# Substitutions in a minibinder against a bacterial DUF2802 domain-containing protein

Target sequence: MIKGILKQRKKTGKIKEADRLLQLELSEIEELSSLLMSRVDTRVRALNEVEQRLDEKIEILENLLIKAENILQEPVSTLDYRYKEVVLLSRKGLKIEEIASLLDIPGGEVEFIINMNA

Starting binder sequence: SLELWERLADLLIEYLQTGDPEVLAEFNRAYREILDSPDVTEEEKEIARRLYKKAHPLYLAVREEERRRRQ

A model of the two together, with the target as the first chain:
């Protein structure tokens, strides 16, 4: 009984010191938590702004795609022959400019075909 | 990062408006940078591939308009 009381008094002194240290640590944790939440909010706002700009650009591209479908009324079946030959030559190691010259196709079109099949 | 995607979209729109082959070259480089980036997930790379495939008919439309103007 007496030893328990003395241990409790020493524990009470250490508990008060530990409680002060804990409250100081909790205050620092609260400050850190507030900072992290502010950074999260900032990142969320930045992501929402970029997303909104991307949605606007996607809408522009969708309208352009509708116009492109009207321009391209004929099937691109003859381009299928070029696509296979471009891919085969690329796999053999020819460079885009070499393939373009060999097949008489613009280099941009060759690059598109290669990138779509990569 | 979303900034890579925004740049890709901007380059495509600029090419469609100008027909500038240098802009198309930049667009293709930006696409390859996304595919080659270790910071981009495979799900994001698959989205990029789908968007690139949708860009092809837009490119063909630009080429067809150029062909028609030369006739």
């Amino acid at each position: 009984m007496i030893k328990g009381i003395l241990k409790q008094r020493k524990k009470t002194g250490k508990i008060k010191e530990a409680d002060r240290l804990l409250q100081l640590e909790l205050s620092e944790i609260e400050e850190l938590s507030s900072l992290l939440m502010s950074r999260v909010d900032t990142r969320v706002r930045a992501l929402n702004e970029v997303e909104q700009r991307l949605d606007e650009k996607i809408e522009i591209l969708e309208n352009l795609l509708i116009k492109a479908e009207n321009i391209l009324q004929e099937p691109v079946s003859t381009l299928d022959y070029r696509y296979k030959e471009v891919v085969l030559l690329s796999r053999k190691g020819l460079k885009i400019e070499e393939i373009a010259s060999l097949l008489d196709i613009p280099g941009g079109e060759v690059e598109f075909i290669i990138n779509m099949n990569a | 990062s979303l900034e890579l995607w925004e740049r890709l979209a901007d380059l495509l729109i600029e090419y469609l408006q100008t027909g500038d082959p240098e802009v198309l070259a930049e667009f293709n480089r930006a696409y390859r940078e996304i595919l080659d980036s270790p910071d981009v997930t495979e799900e994001e790379k698959e989205i990029a591939r789908r968007l690139y495939k949708k860009a092809h008919p837009l490119y063909l439309a630009v080429r067809e308009e150029e062909r028609r103007r030369r006739q």

The site on the target, a bacterial DUF2802 domain-containing protein, had two main parts. One was a long helix bearing Arg53 and Lys57, followed by a hydrophobic strip of Ile60, Leu61, Leu64, Leu65, Ala68, Ile71 and Leu72. The other centred on target Phe112, together with Tyr83, Glu109, Glu111, Asn115 and Met116. In the 71-residue starting binder, helix 1 lay along the long helix, helix 2 met the second patch, and helix 3 spanned both.

All structures, and all gains and losses in binding, were computational estimates rather than measurements. Each trial altered the binder and was compared with the working design, the best variant up to that point.

(1) Leucine 58 was changed to glutamate and leucine 60 to tyrosine; predicted affinity decreased relative to the starting design. On binder helix 3, Leu58 had rested against target Leu64 and Leu65, and Leu60 against target Leu72 and Leu79. The variant could not be placed reliably, so its contacts were unknown. A carboxylate among leucines is costly to bury and a tyrosine ring needs more room, so either substitution could have been responsible.

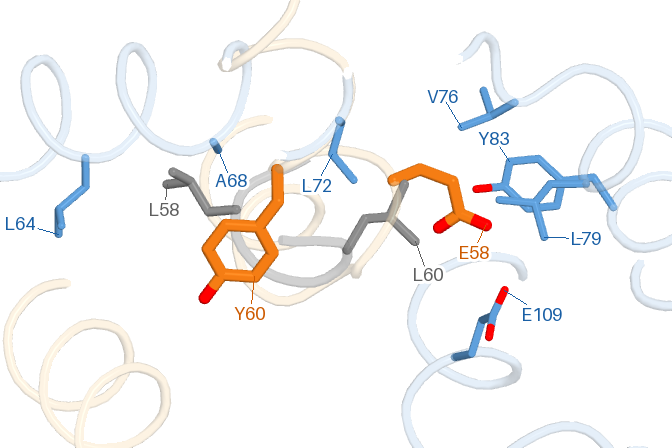
Leucine 58 to glutamate and leucine 60 to tyrosine, overlaid on the earlier pose, with old side chains gray, new ones orange, and target residues including Leu64, Leu72 and Leu79 blue. Only one of the repeated predictions is pictured each time, with dashes for its possible hydrogen bonds; the description keeps to bonds found in a majority of the models.

(2) With tyrosine 31 to leucine and proline 57 to leucine, the modelled grip on the target was looser than before. Binder Tyr31, on helix 2, had only grazed target Asn115, while Pro57, on helix 3, had lain against target Leu65. No dependable pose emerged. Leucine usually suits a helix better than proline, but any such benefit did not carry this pair.

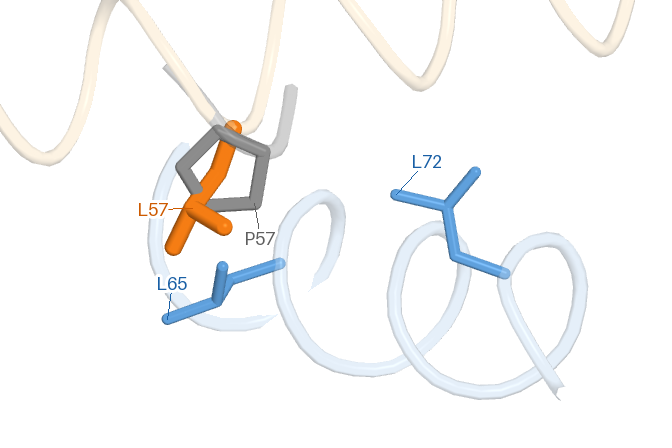
Proline 57 to leucine, overlaid on the earlier pose beside target Leu65 and Leu72.

(3) Carrying tyrosine 31 to serine, the binder was expected to attach less firmly. Its position on the target became uncertain, which the loss of a marginal contact with target Asn115 did not readily explain. The aromatic ring may instead have supported the binder's own fold.

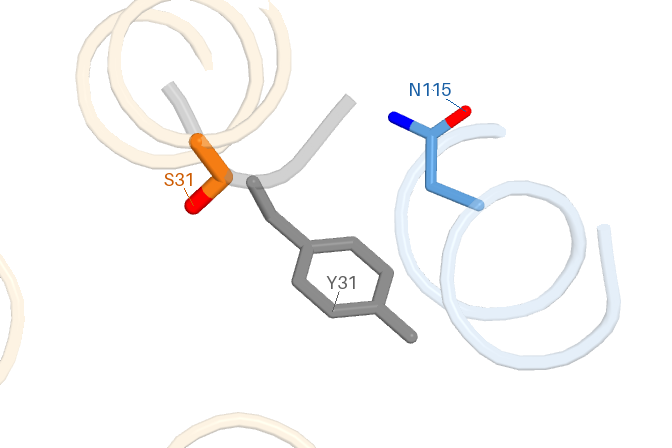
Tyrosine 31 to serine, near target Asn115.

(4) The mutant combining lysine 54 to methionine with alanine 55 to leucine looked like an improvement in predicted binding. On binder helix 3, Lys54 had brushed target Leu65, whereas Met54 made no consistent contact; position 55 met target Phe112 before and after. Elsewhere, binder Gln17, Pro21 and Arg67 gained contacts with target Leu64, Glu109 and Ser77, respectively, while helix 1 lost some packing against target Arg53 and Lys57. Neither substitution could be credited alone, and both entered the working design.

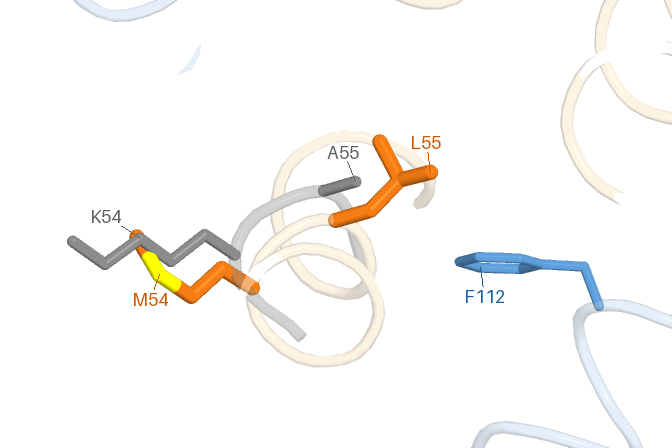
Lysine 54 to methionine and alanine 55 to leucine, with target Phe112 and the old binder overlaid on the new pose.

(5) Glutamate 64 was changed to tyrosine; computed affinity fell below that of the working design. The new helix 3 side chain kept the contact with target Ile71 and added packing and a hydrogen bond to target Glu74. However, salt bridges from binder Glu65 to target Lys67 and from binder Arg68 to target Glu74 disappeared, as did the hydrogen bond from binder Arg67 to target Ser77. The ring may have displaced more useful polar interactions than it supplied.

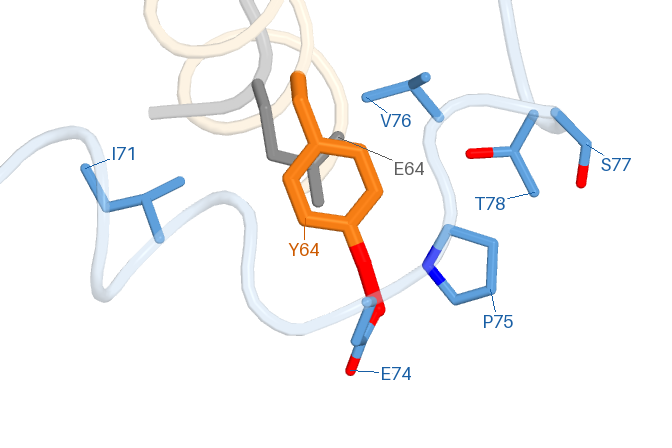
Glutamate 64 to tyrosine, beside target Ile71 and the loop from Glu74 to Thr78.

(6) The variant with leucine 24 to asparagine and glutamate 64 to tyrosine had a far looser predicted grip. Binder Leu24, on helix 2, had covered target Gly108, Glu109 and Phe112, and the variant had no trustworthy pose. Since Tyr64 alone had cost less, placing a polar amide against the target's phenylalanine probably added to the damage.

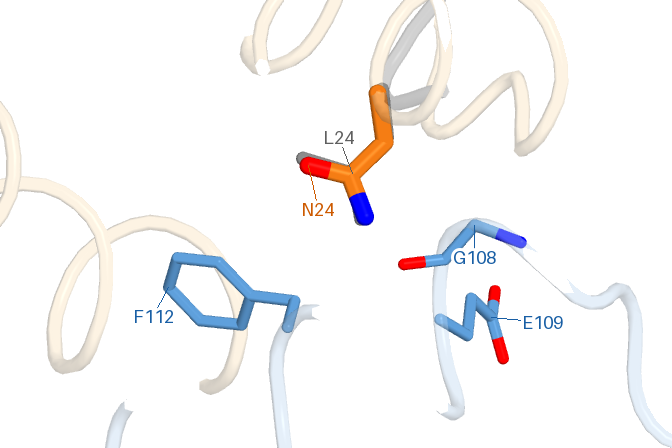
Leucine 24 to asparagine, overlaid on the earlier pose with target Gly108, Glu109 and Phe112.

(7) With tyrosine 52 changed to phenylalanine, the binder was predicted to attach less firmly. This helix 3 ring still lay against target Phe112, Asn115 and Met116, but without its hydroxyl it could not hydrogen-bond to Asn115. The bond from binder Asn28 to target Glu111 was also lost. New packing elsewhere did not compensate, suggesting that the hydroxyl was a useful anchor.

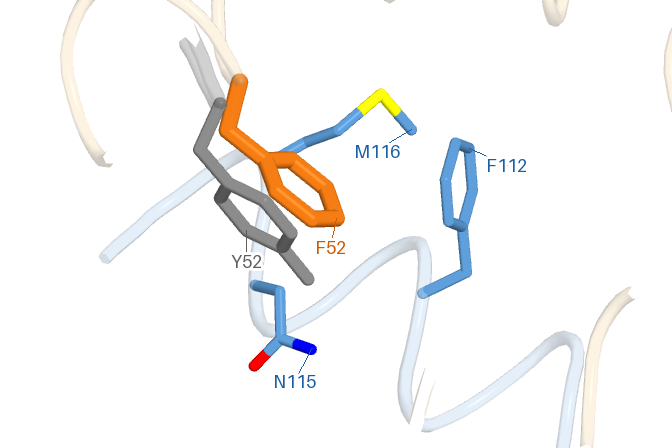
Tyrosine 52 to phenylalanine, against target Phe112, Asn115 and Met116.

(8) The leucine 16 to valine mutant appeared, by computation, to be a step forward. Both side chains reached target Leu64 from binder helix 1. Binder Leu2, Glu3 and Glu6 gained packing against target Glu51, Val50 and Arg53, respectively, although other contacts lapsed, including that of binder Gln17 with target Leu64. A shorter side chain may have let helix 1 settle more comfortably. Val16 was carried forward.

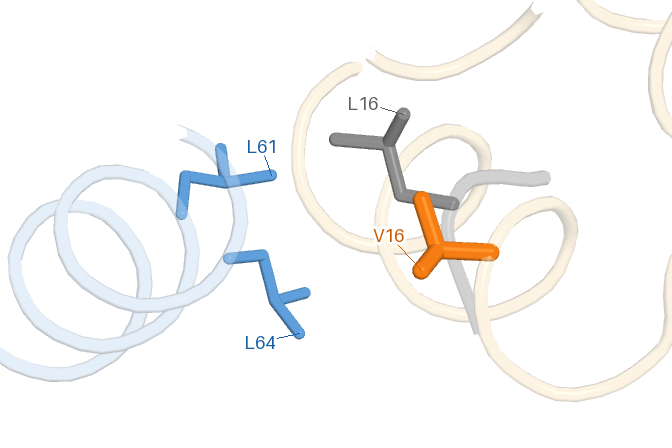
Leucine 16 to valine, beside target Leu61 and Leu64.

(9) Histidine 56 was replaced by isoleucine; predicted affinity decreased. Binder His56, on helix 3, had hydrogen-bonded to target Tyr83 and touched target Phe112 and Met116. Isoleucine retained only the Met116 contact, and binder Tyr59 lost its packing against target Tyr83 and Ile113. A flat, polar ring seemed to fit this aromatic patch better than a branched hydrocarbon.

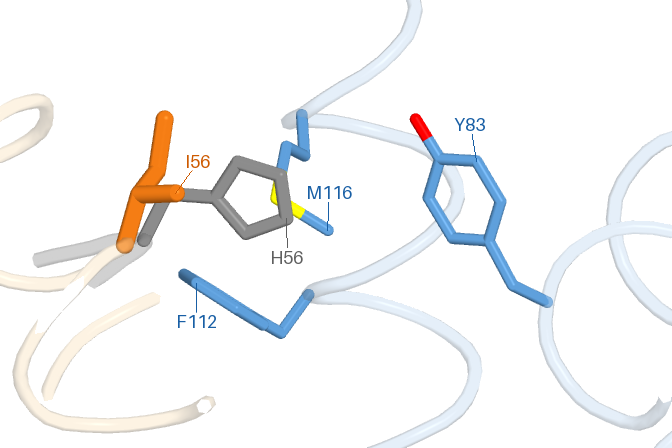
Histidine 56 to isoleucine, among target Tyr83, Phe112 and Met116.

(10) Tryptophan 5 to tyrosine together with aspartate 10 to tryptophan loosened the modelled grip. On binder helix 1, either ring at position 5 only skimmed target Leu54. Binder Trp10 still lay against target Lys57 but could not form the salt bridge that Asp10 had made. Losing that charge pair was a plausible cause, though it was not tested alone.

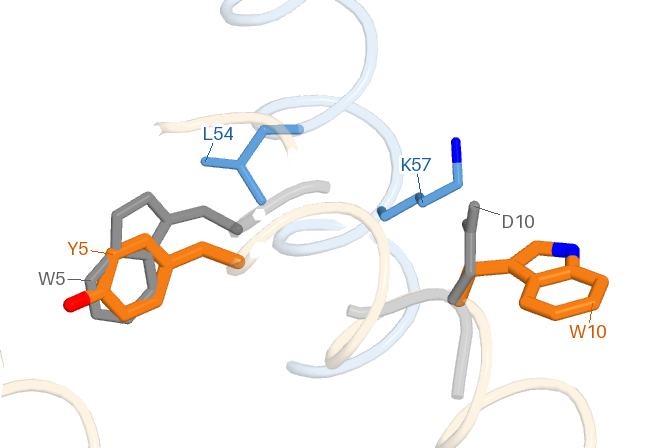
Tryptophan 5 to tyrosine and aspartate 10 to tryptophan, with target Leu54 and Lys57.

(11) Carrying tyrosine 59 to isoleucine and arginine 68 to methionine, the binder was expected to attach far less firmly. Binder Tyr59, on helix 3, had spanned target Tyr83, Glu109, Phe112 and Ile113, whereas isoleucine reached only Phe112. Binder Leu24 and Leu55 also lost their hold on that ring. Binder Met68 gave up arginine's faint contacts with target Ile71 and the following loop. The disrupted aromatic patch seemed the likelier cause, but the effects were not separated.

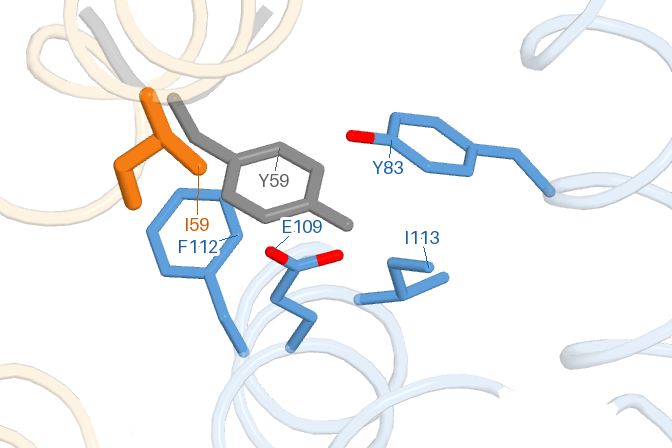
Tyrosine 59 to isoleucine, among target Tyr83, Glu109, Phe112 and Ile113.

(12) The mutant with arginine 32 to alanine and proline 57 to isoleucine looked like a step backward in the predictions. Alanine removed a salt bridge from binder helix 2 to target Glu111. Binder Ile57 settled against target Leu65, which proline had only lightly touched in the working design. The added packing may have been too little to repay the lost charge pair, or replacing proline may itself have altered helix 3 unfavorably.

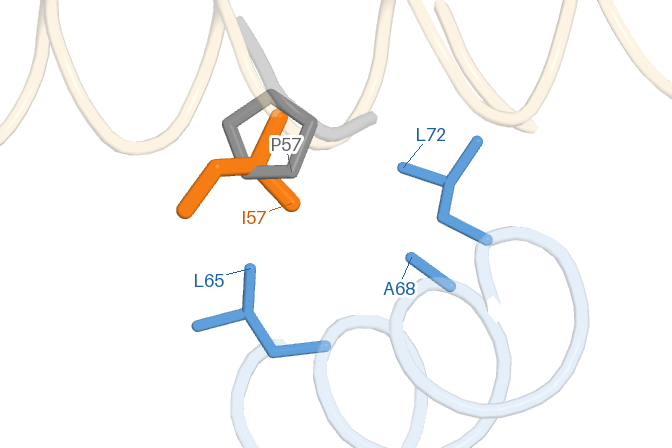
Proline 57 to isoleucine, near target Leu65, Ala68 and Leu72.

(13) Tyrosine 15 was changed to arginine and leucine 60 to tyrosine; computed affinity decreased sharply. Binder Tyr15, on helix 1, had scarcely reached target Glu109, while binder Leu60 had sat against target Leu72 and Tyr83. As in trial 1, which also included Tyr60, no reliable complex was obtained. Crowding at position 60 was possible, but a second substitution was present both times.

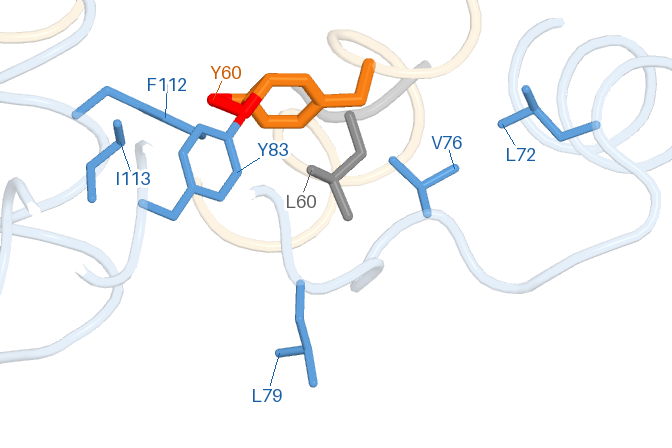
Leucine 60 to tyrosine, with target residues including Leu72, Leu79 and Tyr83.

(14) With histidine 56 to glutamate and leucine 58 to phenylalanine, the predicted grip was much looser. Binder Glu56 kept the hydrogen bond to target Tyr83 and the contact with target Met116 but, like Ile56, lost target Phe112. Binder Phe58 met target Leu64 and Leu65 as leucine had. These modest changes did not explain so large a loss; a partly buried charge or an oversized ring may have contributed.

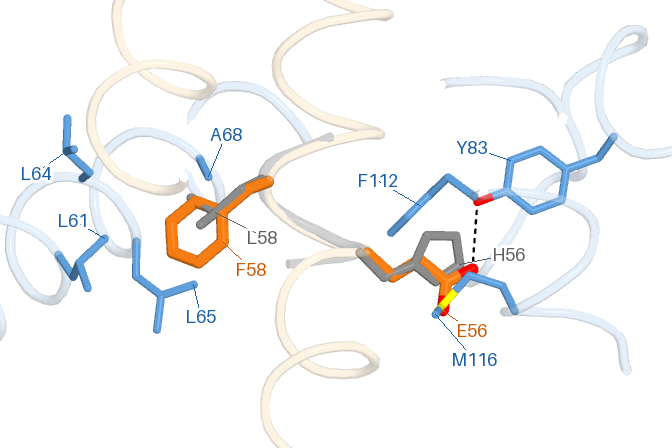
Histidine 56 to glutamate and leucine 58 to phenylalanine, with target residues including Leu64, Leu65, Tyr83, Phe112 and Met116.

(15) Bearing tyrosine 15 to threonine, the binder was predicted to attach much less firmly. The variant could not be positioned with confidence, although tyrosine had made only a glancing contact with target Glu109. The ring may have braced the binder's helices. The result also suggested that losing Tyr15 could have accounted for trial 13.

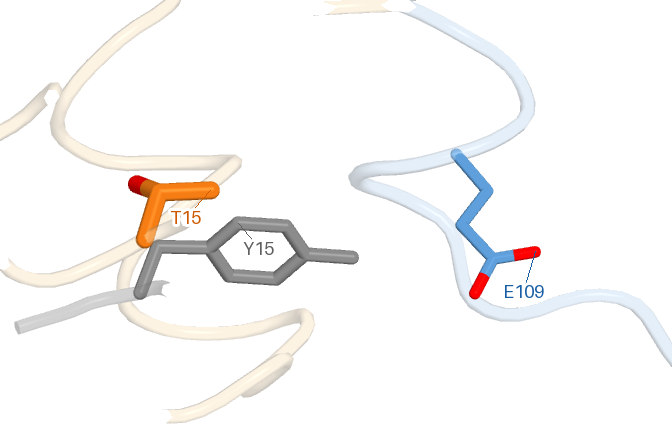
Tyrosine 15 to threonine, near target Glu109.

(16) The mutant pairing glutamate 65 to arginine with arginine 68 to glycine looked like a setback for modelled binding. Near the end of binder helix 3, Glu65 had leaned on target Ile71 and Arg68 had grazed the same region; neither replacement held a stable contact. Arginine may have been unwelcome near target Lys67, and glycine may have frayed the helix.

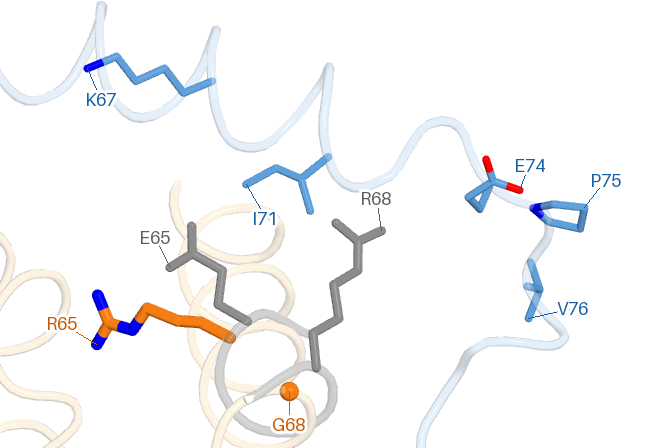
Glutamate 65 to arginine and arginine 68 to glycine, with target residues including Lys67, Ile71 and Glu74.

(17) Tyrosine 59 was changed to phenylalanine and arginine 68 to asparagine; predicted affinity dropped steeply. Binder Phe59 preserved the packing against target Tyr83, Glu109, Phe112 and Ile113, while Asn68 made no lasting contact, and binder His56 lost target Phe112. Tyrosine's hydrogen bond to target Glu109 in several other variants hinted at a role for the hydroxyl. The working design lacked that bond, however, so the contacts left the size of the drop unexplained.

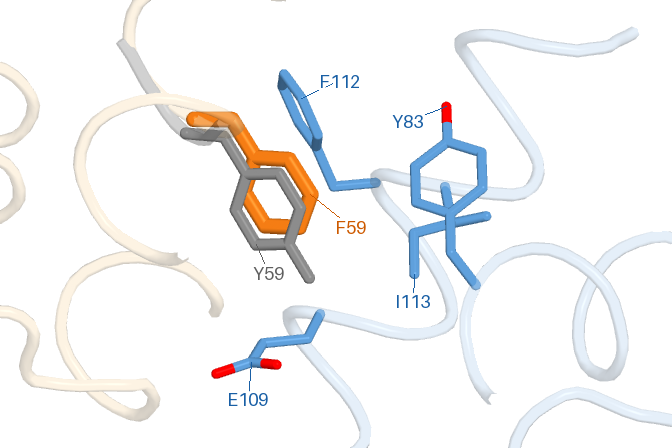
Tyrosine 59 to phenylalanine, among target Tyr83, Glu109, Phe112 and Ile113.

(18) The variant with arginine 63 to histidine and arginine 68 to phenylalanine had a looser computed grip. Binder Arg63, on helix 3, had formed salt bridges with target Asp80 and Glu109, despite lying near the like-charged target Arg82. Histidine only brushed Glu109, and binder Phe68 found no steady partner. The lost bridges may have outweighed any relief from repulsion.

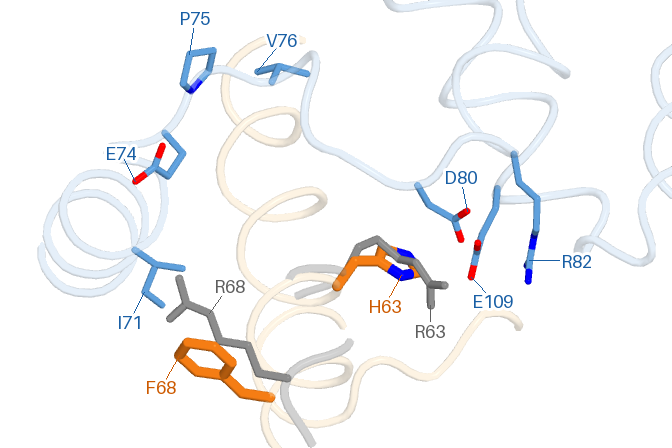
Arginine 63 to histidine and arginine 68 to phenylalanine, with target residues including Glu74, Asp80, Arg82 and Glu109.

(19) The mutant combining valine 16 to alanine with leucine 55 to alanine looked like an improvement in predicted affinity. The two alanines still reached target Leu64 and Phe112, respectively. Binder Tyr59 gained a hydrogen bond to target Glu109 and binder Arg68 came against target Glu74, while contacts at the start of helix 1 and between binder His56 and target Phe112 were lost. Smaller side chains may have allowed a closer fit, though their contributions were not separated. Both were kept.

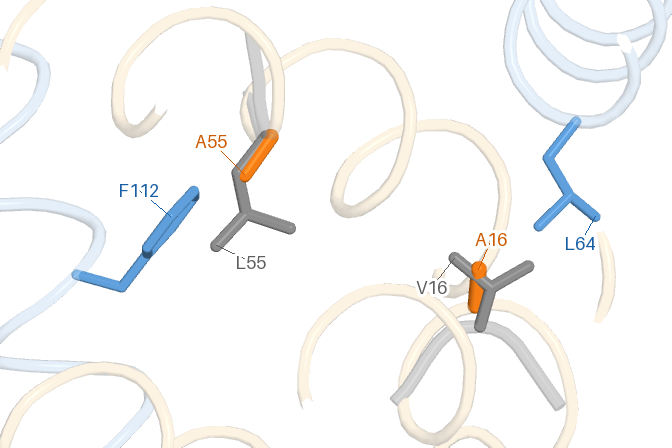
Valine 16 to alanine and leucine 55 to alanine, with target Leu64 and Phe112.

The design from trial 19 ranked best overall, with this sequence: SLELWERLADLLIEYAQTGDPEVLAEFNRAYREILDSPDVTEEEKEIARRLYKMAHPLYLAVREEERRRRQ

Its modelled interface was confident, and its predicted binding was far better than at the start. Because position 55 had returned to alanine, it differed from the starting binder only by leucine 16 to alanine and lysine 54 to methionine.

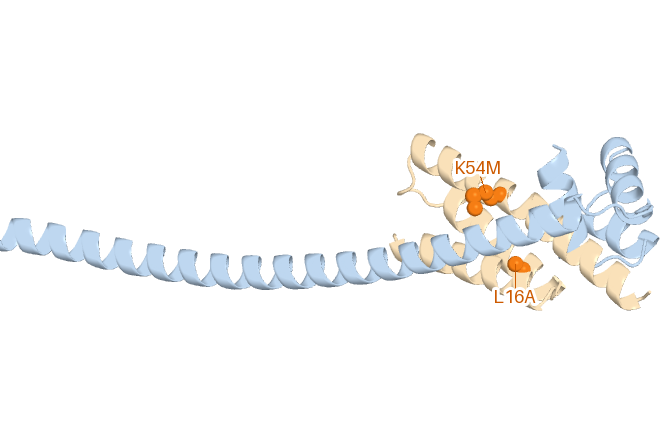
The final complex, with the target pale blue, the binder pale orange, and the side chains that differed from the start, Ala16 and Met54, as orange spheres.

Around target Phe112, the predictions favored hydrophobic cover from binder Leu24, together with rings able to form hydrogen bonds: binder Tyr52, His56 and Tyr59, paired with target Asn115, Tyr83 and Glu109, respectively. Along the target's hydrophobic strip, the best design used aliphatic binder residues, namely Leu12, Ile13, Leu58, Leu60 and Ala61. Small side chains were favored at binder position 16 and sufficed at 55. At the edges, binder Glu6 and Asp10 complemented target Arg53 and Lys57, while binder Arg32, Glu65 and Arg68 paired with target Glu111, Lys67 and Glu74.

The predictions disfavored removing the hydroxyl of binder Tyr52, placing isoleucine at 56 or tyrosine at 64, and trading Tyr15 or Tyr31 for small polar residues, despite their slight contact with the target. On the less direct evidence of paired substitutions, they also argued against polar or bulkier replacements for the binder's leucines 24, 58 and 60, against changing Pro57 or Tyr59, and against giving up charged residues at the rim, including Arg63.